Side-chain changes in a minibinder against a ChsH2 zinc ribbon domain protein

The site mixes two kinds of chemistry. Aliphatic and aromatic side chains lie beside arginines, a glutamate and exposed backbone, so a binder has to cover nonpolar surface while accommodating groups that would otherwise bond to water. The target is a ChsH2 rubredoxin-like zinc ribbon domain-containing protein from Chloroflexota, and the sequence may represent one domain of it. All structures and binding outcomes here are computed, and none is measured.

Target sequence: MNDDFVTAGVNLQFHYAAGAAASRFLCALRDEQKIFGARCPECRRVLAPARSFCPRCFVETNEWLEVGPGGTLSAFVAPPFAQLLEPALTLALIQLDGADTAFVHRLGEFDAPMLRRGLRVAPVFAASRQGHILDLAYFKPVEFDNAHSI

Starting binder sequence: DDFEEKLLLIIAEILVYIDYQLKKKGRKLSSEEQMIILWNLQELLVEMEDADSDKKKELRAEFEFGDYSVYFELSKDDDDDDGDFDEIYIEISN

Here is the predicted structure of the unmutated complex.
Amino acid sequence: MNDDFVTAGVNLQFHYAAGAAASRFLCALRDEQKIFGARCPECRRVLAPARSFCPRCFVETNEWLEVGPGGTLSAFVAPPFAQLLEPALTLALIQLDGADTAFVHRLGEFDAPMLRRGLRVAPVFAASRQGHILDLAYFKPVEFDNAHSI
Amino acid sequence: DDFEEKLLLIIAEILVYIDYQLKKKGRKLSSEEQMIILWNLQELLVEMEDADSDKKKELRAEFEFGDYSVYFELSKDDDDDDGDFDEIYIEISN
């Protein structure tokens, strides 16, 4: 382990429109219960949550698209790590349908032994929404209940 | 898959550290504040995937949260062949 922490720092700057993209995204959660991504015109990825800039290509995004609302559980934090937080939080990486980046959010209404990669999940929106990220309260497993929706 | 799990663990470790340090200052995070921090951490970790050559194996980021400034350094052991970040340094100030 190197204790001499000399760094050649990379100047990482995110060029977000001054809160406009975040505001638009949050309003969609609040008013429509919809999750939006934004497409990078260069790499063509649909970035979720929607962003004004693509961090890979450093260009402005040019197309807002609805993603999800369901997704696939690609990773999760198993106990006891989730229990170190107060309030307790079970973190997940969710691949939202139609998105090309993973979406970090919390899980709810789950039984720990049932969690596995590949599990289908669906959003639960707060009944009273206030314009913040917890208007999307959590994702929950939905194994077998939408087998015929395709 | 293994990369996604490691990424999520890094995010979780950072959030737990922030939570712990704020508790020591008498500050409890709300669920909303936890998720705001997670939102900013998603951006940092996308930058980690796009990091340049081995000579730029450190990522530095700073964001503000309430009255606090949160500063990160994530570094990678040059002897490490698997490419994972080995050290996380977090500083919280107001």
């Amino acid at each position: 382990m190197n204790d001499d922490f000399v760094t050649a720092g990379v100047n990482l700057q995110f060029h977000y429109a001054a809160g406009a993209a975040a505001s638009r995204f949050l309003c969609a959660l609040r008013d429509e219960q919809k999750i939006f991504g934004a497409r990078c015109p260069e790499c063509r990825r649909v970035l979720a949550p929607a962003r004004s800039f693509c961090p890979r290509c450093f260009v402005e995004t040019n197309e807002w698209l609805e993603v999800g609302p369901g997704g696939t559980l690609s990773a999760f934090v198993a106990p006891p790590f989730a229990q170190l937080l107060e309030p307790a939080l079970t973190l997940a990486l969710i691949q939202l349908d139609g998105a090309d980046t993973a979406f970090v959010h919390r899980l709810g209404e789950f039984d720990a032994p049932m969690l596995r990669r590949g599990l289908r999940v669906a959003p639960v929106f707060a009944a009273s929404r206030q314009g913040h990220i917890l208007d999307l309260a959590y994702f929950k497993p939905v194994e077998f209940d939408n087998a015929h929706s395709i | 898959d293994d990369f996604e799990e490691k990424l999520l663990l890094i995010i979780a470790e950072i959030l737990v550290y922030i939570d712990y340090q704020l508790k020591k200052k008498g500050r409890k995070l709300s669920s909303e504040e936890q998720m705001i921090i997670l939102w900013n951490l998603q951006e940092l970790l996308v930058e980690m995937e796009d990091a340049d050559s081995d000579k730029k194996k450190e990522l530095r980021a700073e964001f503000e949260f309430g009255d606090y400034s949160v500063y990160f350094e994530l570094s990678k052991d040059d002897d490490d062949d698997d490419g994972d970040f080995d050290e996380i340094y977090i500083e919280i100030s107001n």

The 94-residue starting binder engages the target mainly through two helices. Each round alters the reference, meaning the best design so far, and is compared with it. Changed residues always belong to the binder, and the partners they contact belong to the target.

Round 1. Glycine replaces Ala12, which rests against Val77 and Phe81, and alanine replaces Lys23, which forms a salt bridge with Glu86. The variant ranks about level with the reference and is not kept. Gly12 only grazes Phe81 and Leu91, and Ala23 has no lasting partner. The binder moves and picks up contacts with target Ile133 and Phe14, which may offset the losses.

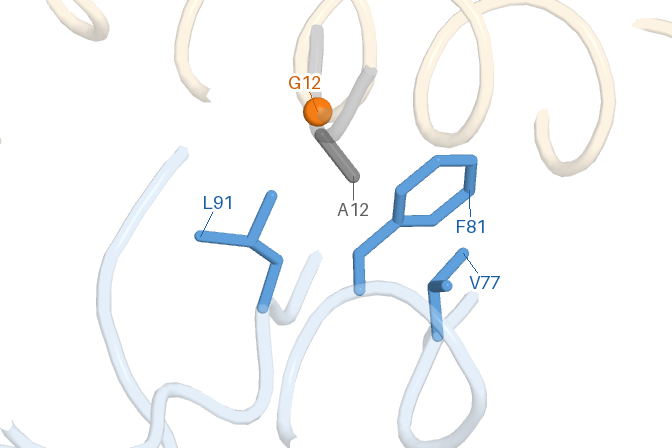
Glycine in place of Ala12 near target Val77, Phe81 and Leu91, with the old side chain gray, the new residue orange and the target's residues blue. Dashes in these pictures mark polar contacts in a single prediction; a bond that most other predictions lack is treated as absent in the text.

Round 2. The change is methionine in place of Ile36, a second-helix residue in marginal contact with Ile133. Predicted affinity is essentially unchanged, and the reference stays. Met36 meets Ile133 more fully, but the binder shifts and its Gln34 loses a hydrogen bond to the backbone of Pro87. Gain and loss may cancel.

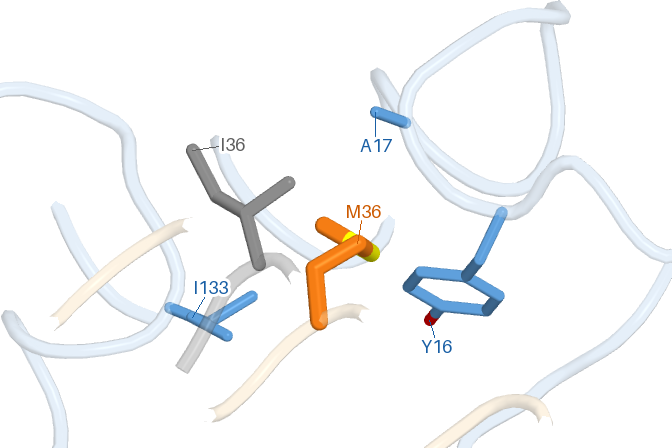
Methionine in place of Ile36, with target Tyr16, Ala17 and Ile133.

Round 3. Glutamine goes in place of Leu8 and serine in place of Ile11, both in the first helix. Leu8 nestles among Ala75, Phe76, Val77, Leu91, Ala92 and Leu93, while Ile11 brushes Leu91 and Val104. The variant is inferior by the score and is dropped. The binder settles differently, with Gln8 against Val104 and Ser11 without a steady contact. Polar groups probably suit this hydrophobic strand surface poorly, although the two changes cannot be separated.

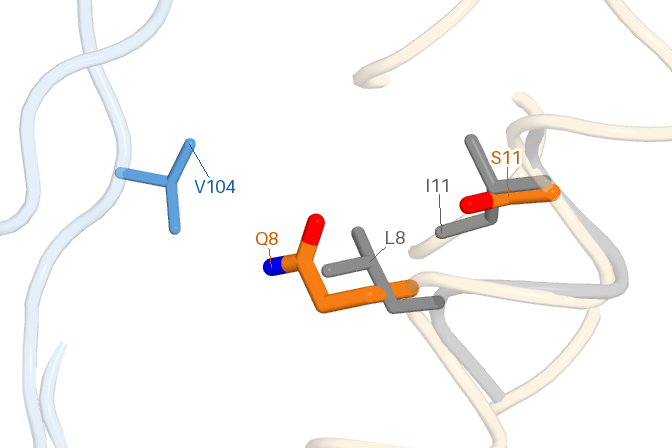
Glutamine in place of Leu8 and serine in place of Ile11 near target Val104, with the old binder overlaid on the new pose.

Round 4. Aspartate replaces Glu4, which lies against Leu93, and glycine replaces Arg60, a strand residue with no regular target partner. The prediction is about even, so neither is retained. Asp4 keeps the Leu93 contact and adds a hydrogen bond to Ser74, while Gly60 remains unengaged. Exchanging one acid for another may leave the local chemistry much as it was.

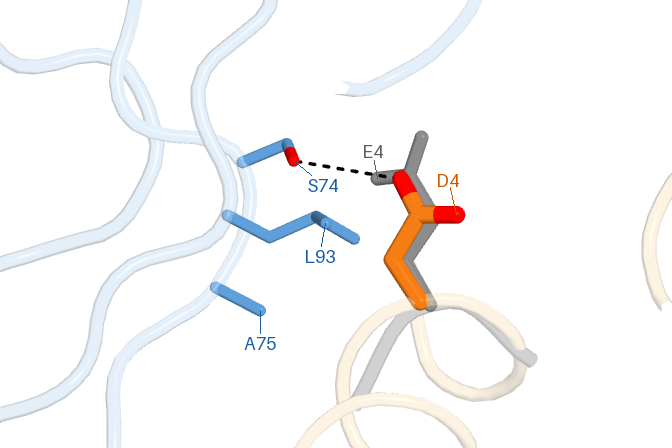
Aspartate in place of Glu4, with target Ser74, Ala75 and Leu93.

Round 5. The single change is alanine in place of Glu4, the neighbor of target Leu93. This design comes out ahead in the prediction and becomes the reference. Ala4 makes only light contact with Ser74, Ala75 and Leu93, but the binder repositions and its Leu45 now reaches Leu93, Ala102 and Val104. Removing the carboxylate, which aspartate preserved, may let the helices seat better on this nonpolar patch.

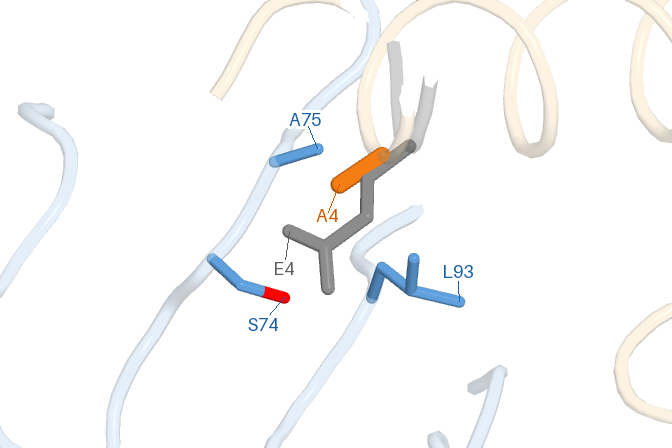
Alanine in place of Glu4, with target Ser74, Ala75 and Leu93.

Round 6. Aspartate is put in place of Val16, which sits in the first helix against Phe81, Leu84 and Leu85. Predicted affinity decreases sharply, and valine stays. Asp16 holds on to Leu84 alone, and binder Leu15 also loses Leu85. The likely cost is a charge partly shielded from water by hydrophobic side chains that cannot pair with it.

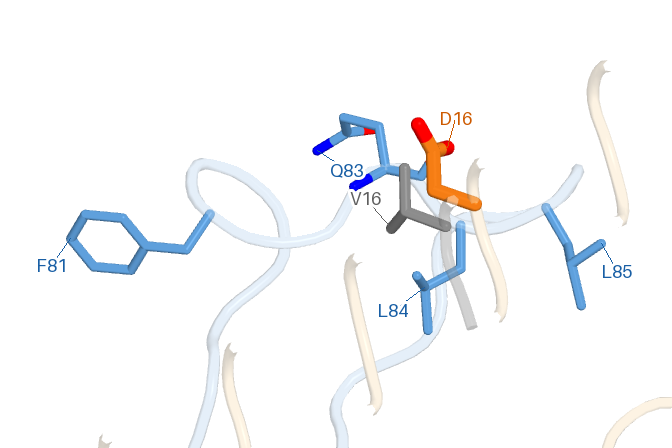
Aspartate in place of Val16, with target Phe81, Gln83, Leu84 and Leu85.

Round 7. Leucine replaces Tyr20, a first-helix residue with no persistent target contact. The two designs rank about equally, and the reference stands. Leu20 is just as unengaged, which probably explains why the exchange matters little.

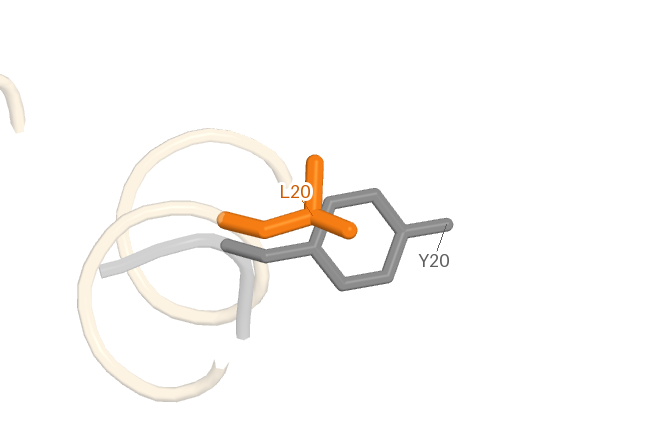
Leucine in place of Tyr20, with no target residue near enough to be drawn.

Round 8. This round has phenylalanine in place of Leu45 and tyrosine in place of Phe63. Leu45 fits against Leu93, Ala102, Phe103 and Val104, and Phe63, on a strand, contacts Phe14. The variant ranks far lower and is discarded. Tyr63 still meets Phe14, but the binder is displaced and Phe45 has no stable partner. A rigid ring may not fit where branched leucine does, though the added hydroxyl at 63 could also contribute.

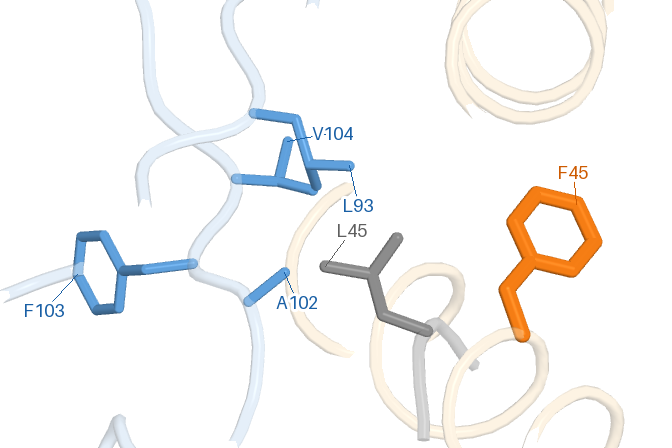
Phenylalanine in place of Leu45, with target Leu93, Ala102, Phe103 and Val104.

Round 9. Leucine replaces Ser30, a loop residue just within reach of Pro87. Asparagine replaces Asp50, which forms salt bridges with Arg45 and Arg56. The pair is expected to reduce affinity and is not adopted. In a shifted pose, Leu30 has no regular contact, and Asn50 hydrogen-bonds to Arg56 but cannot form salt bridges. Loss of the charge is a plausible cause, though it is not tested alone.

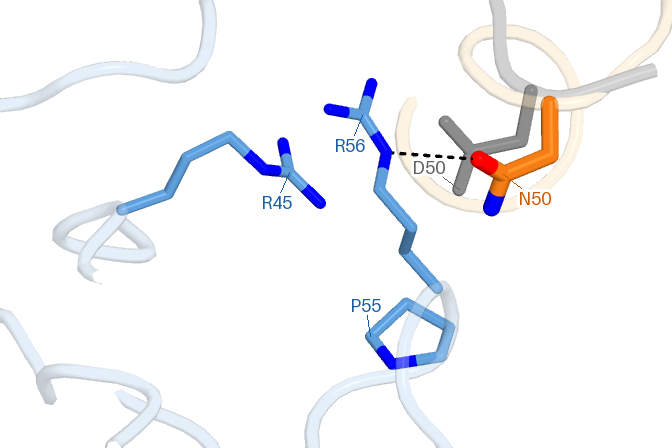
Asparagine in place of Asp50, with target Arg45, Pro55 and Arg56.

Round 10. Phenylalanine in place of Leu45 is now combined with lysine in place of Glu62. Leu45 spans Leu93 and Ala102 to Val104, while Glu62 skims Leu12, Gln13 and Phe14. The design comes out behind in the prediction and is set aside. Lys62 makes a backbone-to-backbone hydrogen bond with Leu12, but Phe45 retains only Leu93. Both Phe45 variants lose nonpolar contacts here, suggesting a poor fit without isolating it.

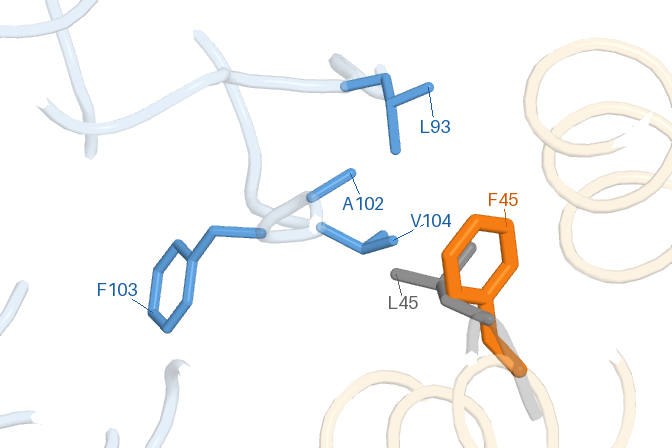
Phenylalanine in place of Leu45, with target Leu93, Ala102, Phe103 and Val104.

Round 11. The second helix receives phenylalanine in place of Trp39 and asparagine in place of Gln42. Trp39 lies against Phe25, Pro49 and Ile133. Gln42 contacts Pro49 and Val104 and hydrogen-bonds to the Val104 backbone, while its own backbone bonds to Arg51. The variant is superior by the score, and both changes enter the reference. Phe39 keeps the old partners and adds Tyr16. Asn42 gives up the Arg51 bond, preserves the one to Val104 and gains Phe103. Smaller side chains of similar chemistry may fit more snugly, but neither can be credited alone.

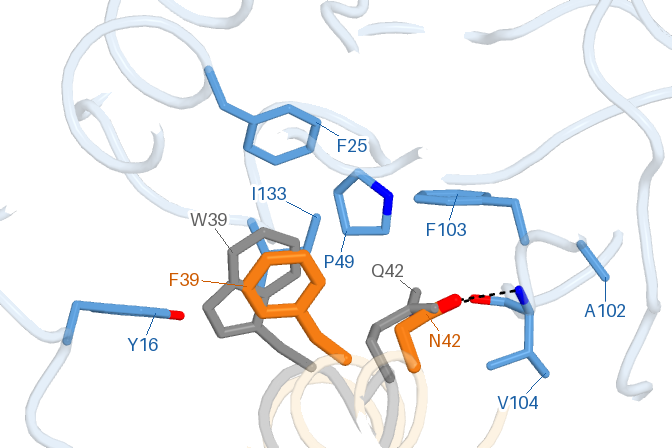
Asparagine in place of Gln42 and phenylalanine in place of Trp39, with target Tyr16, Phe25, Pro49, Phe103, Val104 and Ile133.

Round 12. Aspartate replaces Ile36, which leans on Ile133, and proline replaces Glu43, which holds Arg51 through a salt bridge and a backbone hydrogen bond. Predicted affinity increases, and both are carried forward. Asp36 hydrogen-bonds to His132. Pro43 loses the salt bridge but keeps the backbone bond and lays its ring against Tyr16, while binder Phe39 trades Pro49 for Leu26. Proline often strains a helix, so the new contacts presumably outweigh any such cost. The share of each change is unknown.

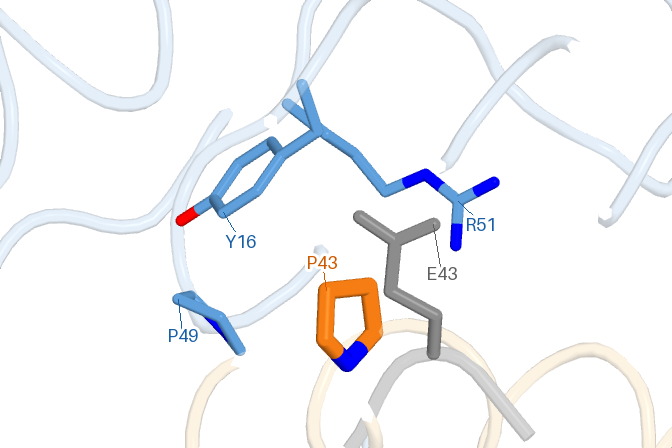
Proline in place of Glu43, with target Tyr16, Pro49 and Arg51.

Round 13. Glutamine is tried in place of Val46, which contacts Pro55 and Thr101. It ranks lower, and the reference keeps valine. Gln46 retains Thr101 and hydrogen-bonds to Arg51 and the Ala48 backbone, but leaves Pro55. Binder Pro43 also loses its bond to Arg51. The new hydrogen bonds apparently do not repay the disturbed packing and the removal of an amide from water.

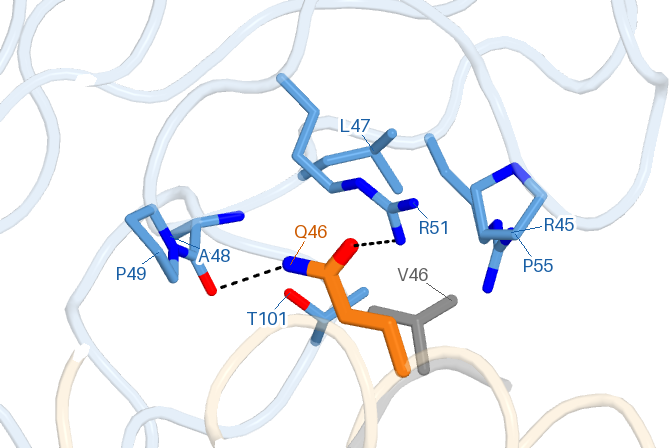
Glutamine in place of Val46, with target Ala48, Arg51, Pro55 and Thr101.

Round 14. Aspartate in place of Val16 is paired with arginine in place of Asp54. Val16 now rests against Leu84 and Leu85, and Asp54 has no consistent target partner. The combination is inferior by the score and is not kept. Asp16 only skirts Ala82 and Leu84, and Arg54 makes faint contact with Pro55, Arg56 and Phe58. As in round 6, a charge beside the leucines is the likely liability.

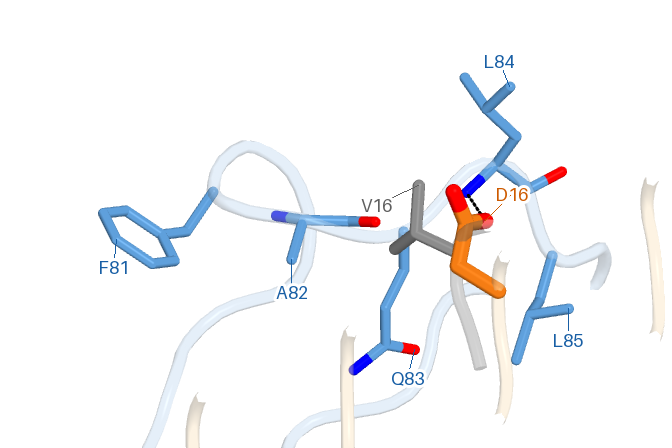
Aspartate in place of Val16, with target Phe81, Ala82, Leu84 and Leu85.

Round 15. The binder's first strand takes isoleucine in place of Ala61, which grazes Val10, and tyrosine in place of Phe63, which now has no steady contact. Predicted affinity decreases greatly, and the reference is unchanged. Ile61 brushes Leu12 and Phe14, and Tyr63 stays unengaged. Elsewhere, binder Gln34 and Asp36 lose their hydrogen bonds to Pro87 and His132. The local contacts do not explain so large a drop.

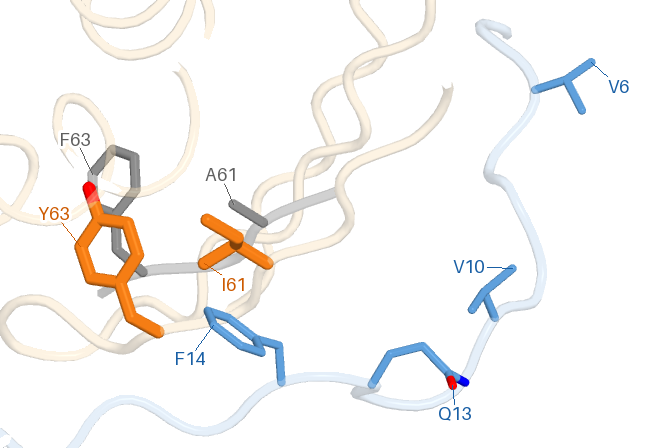
Isoleucine in place of Ala61 and tyrosine in place of Phe63, with target Val6, Val10, Gln13 and Phe14.

The best design is that of round 12, carrying Ala4, Asp36, Phe39, Asn42 and Pro43. It ranks far higher than the start, and its interface is predicted with confidence.

Final binder sequence: DDFAEKLLLIIAEILVYIDYQLKKKGRKLSSEEQMDILFNLNPLLVEMEDADSDKKKELRAEFEFGDYSVYFELSKDDDDDDGDFDEIYIEISN

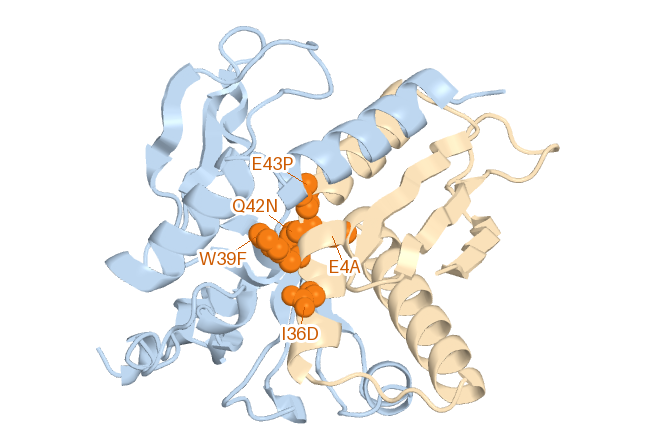
The final complex, with the target pale blue, the binder pale orange and side chains that differ from the start as orange spheres.

For this target, the predictions favor aliphatic side chains over the nonpolar patches. Binder Leu8 covers the strands around Val77 and Leu91, Val16 meets Leu84 and Leu85, Leu45 spans Leu93 and Ala102 to Val104, and Val46 contacts Pro55 and Thr101. A small, uncharged residue is favored at binder position 4. Phe39 against the target's Tyr16, Phe25, Leu26 and Ile133 is favored together with Asn42, which bonds to the Val104 backbone.

Polar groups appear best placed where they have a partner and leave the packing intact. Binder Asp50 pairs with Arg45 and Arg56, and Asp36 bonds to His132, favored jointly with Pro43 against Tyr16. The predictions argue most directly against aspartate at binder position 16 and glutamine at 46. From paired changes only, they also discourage polar residues at 8 and 11, phenylalanine at 45, loss of the charge at 50 and tyrosine at 63.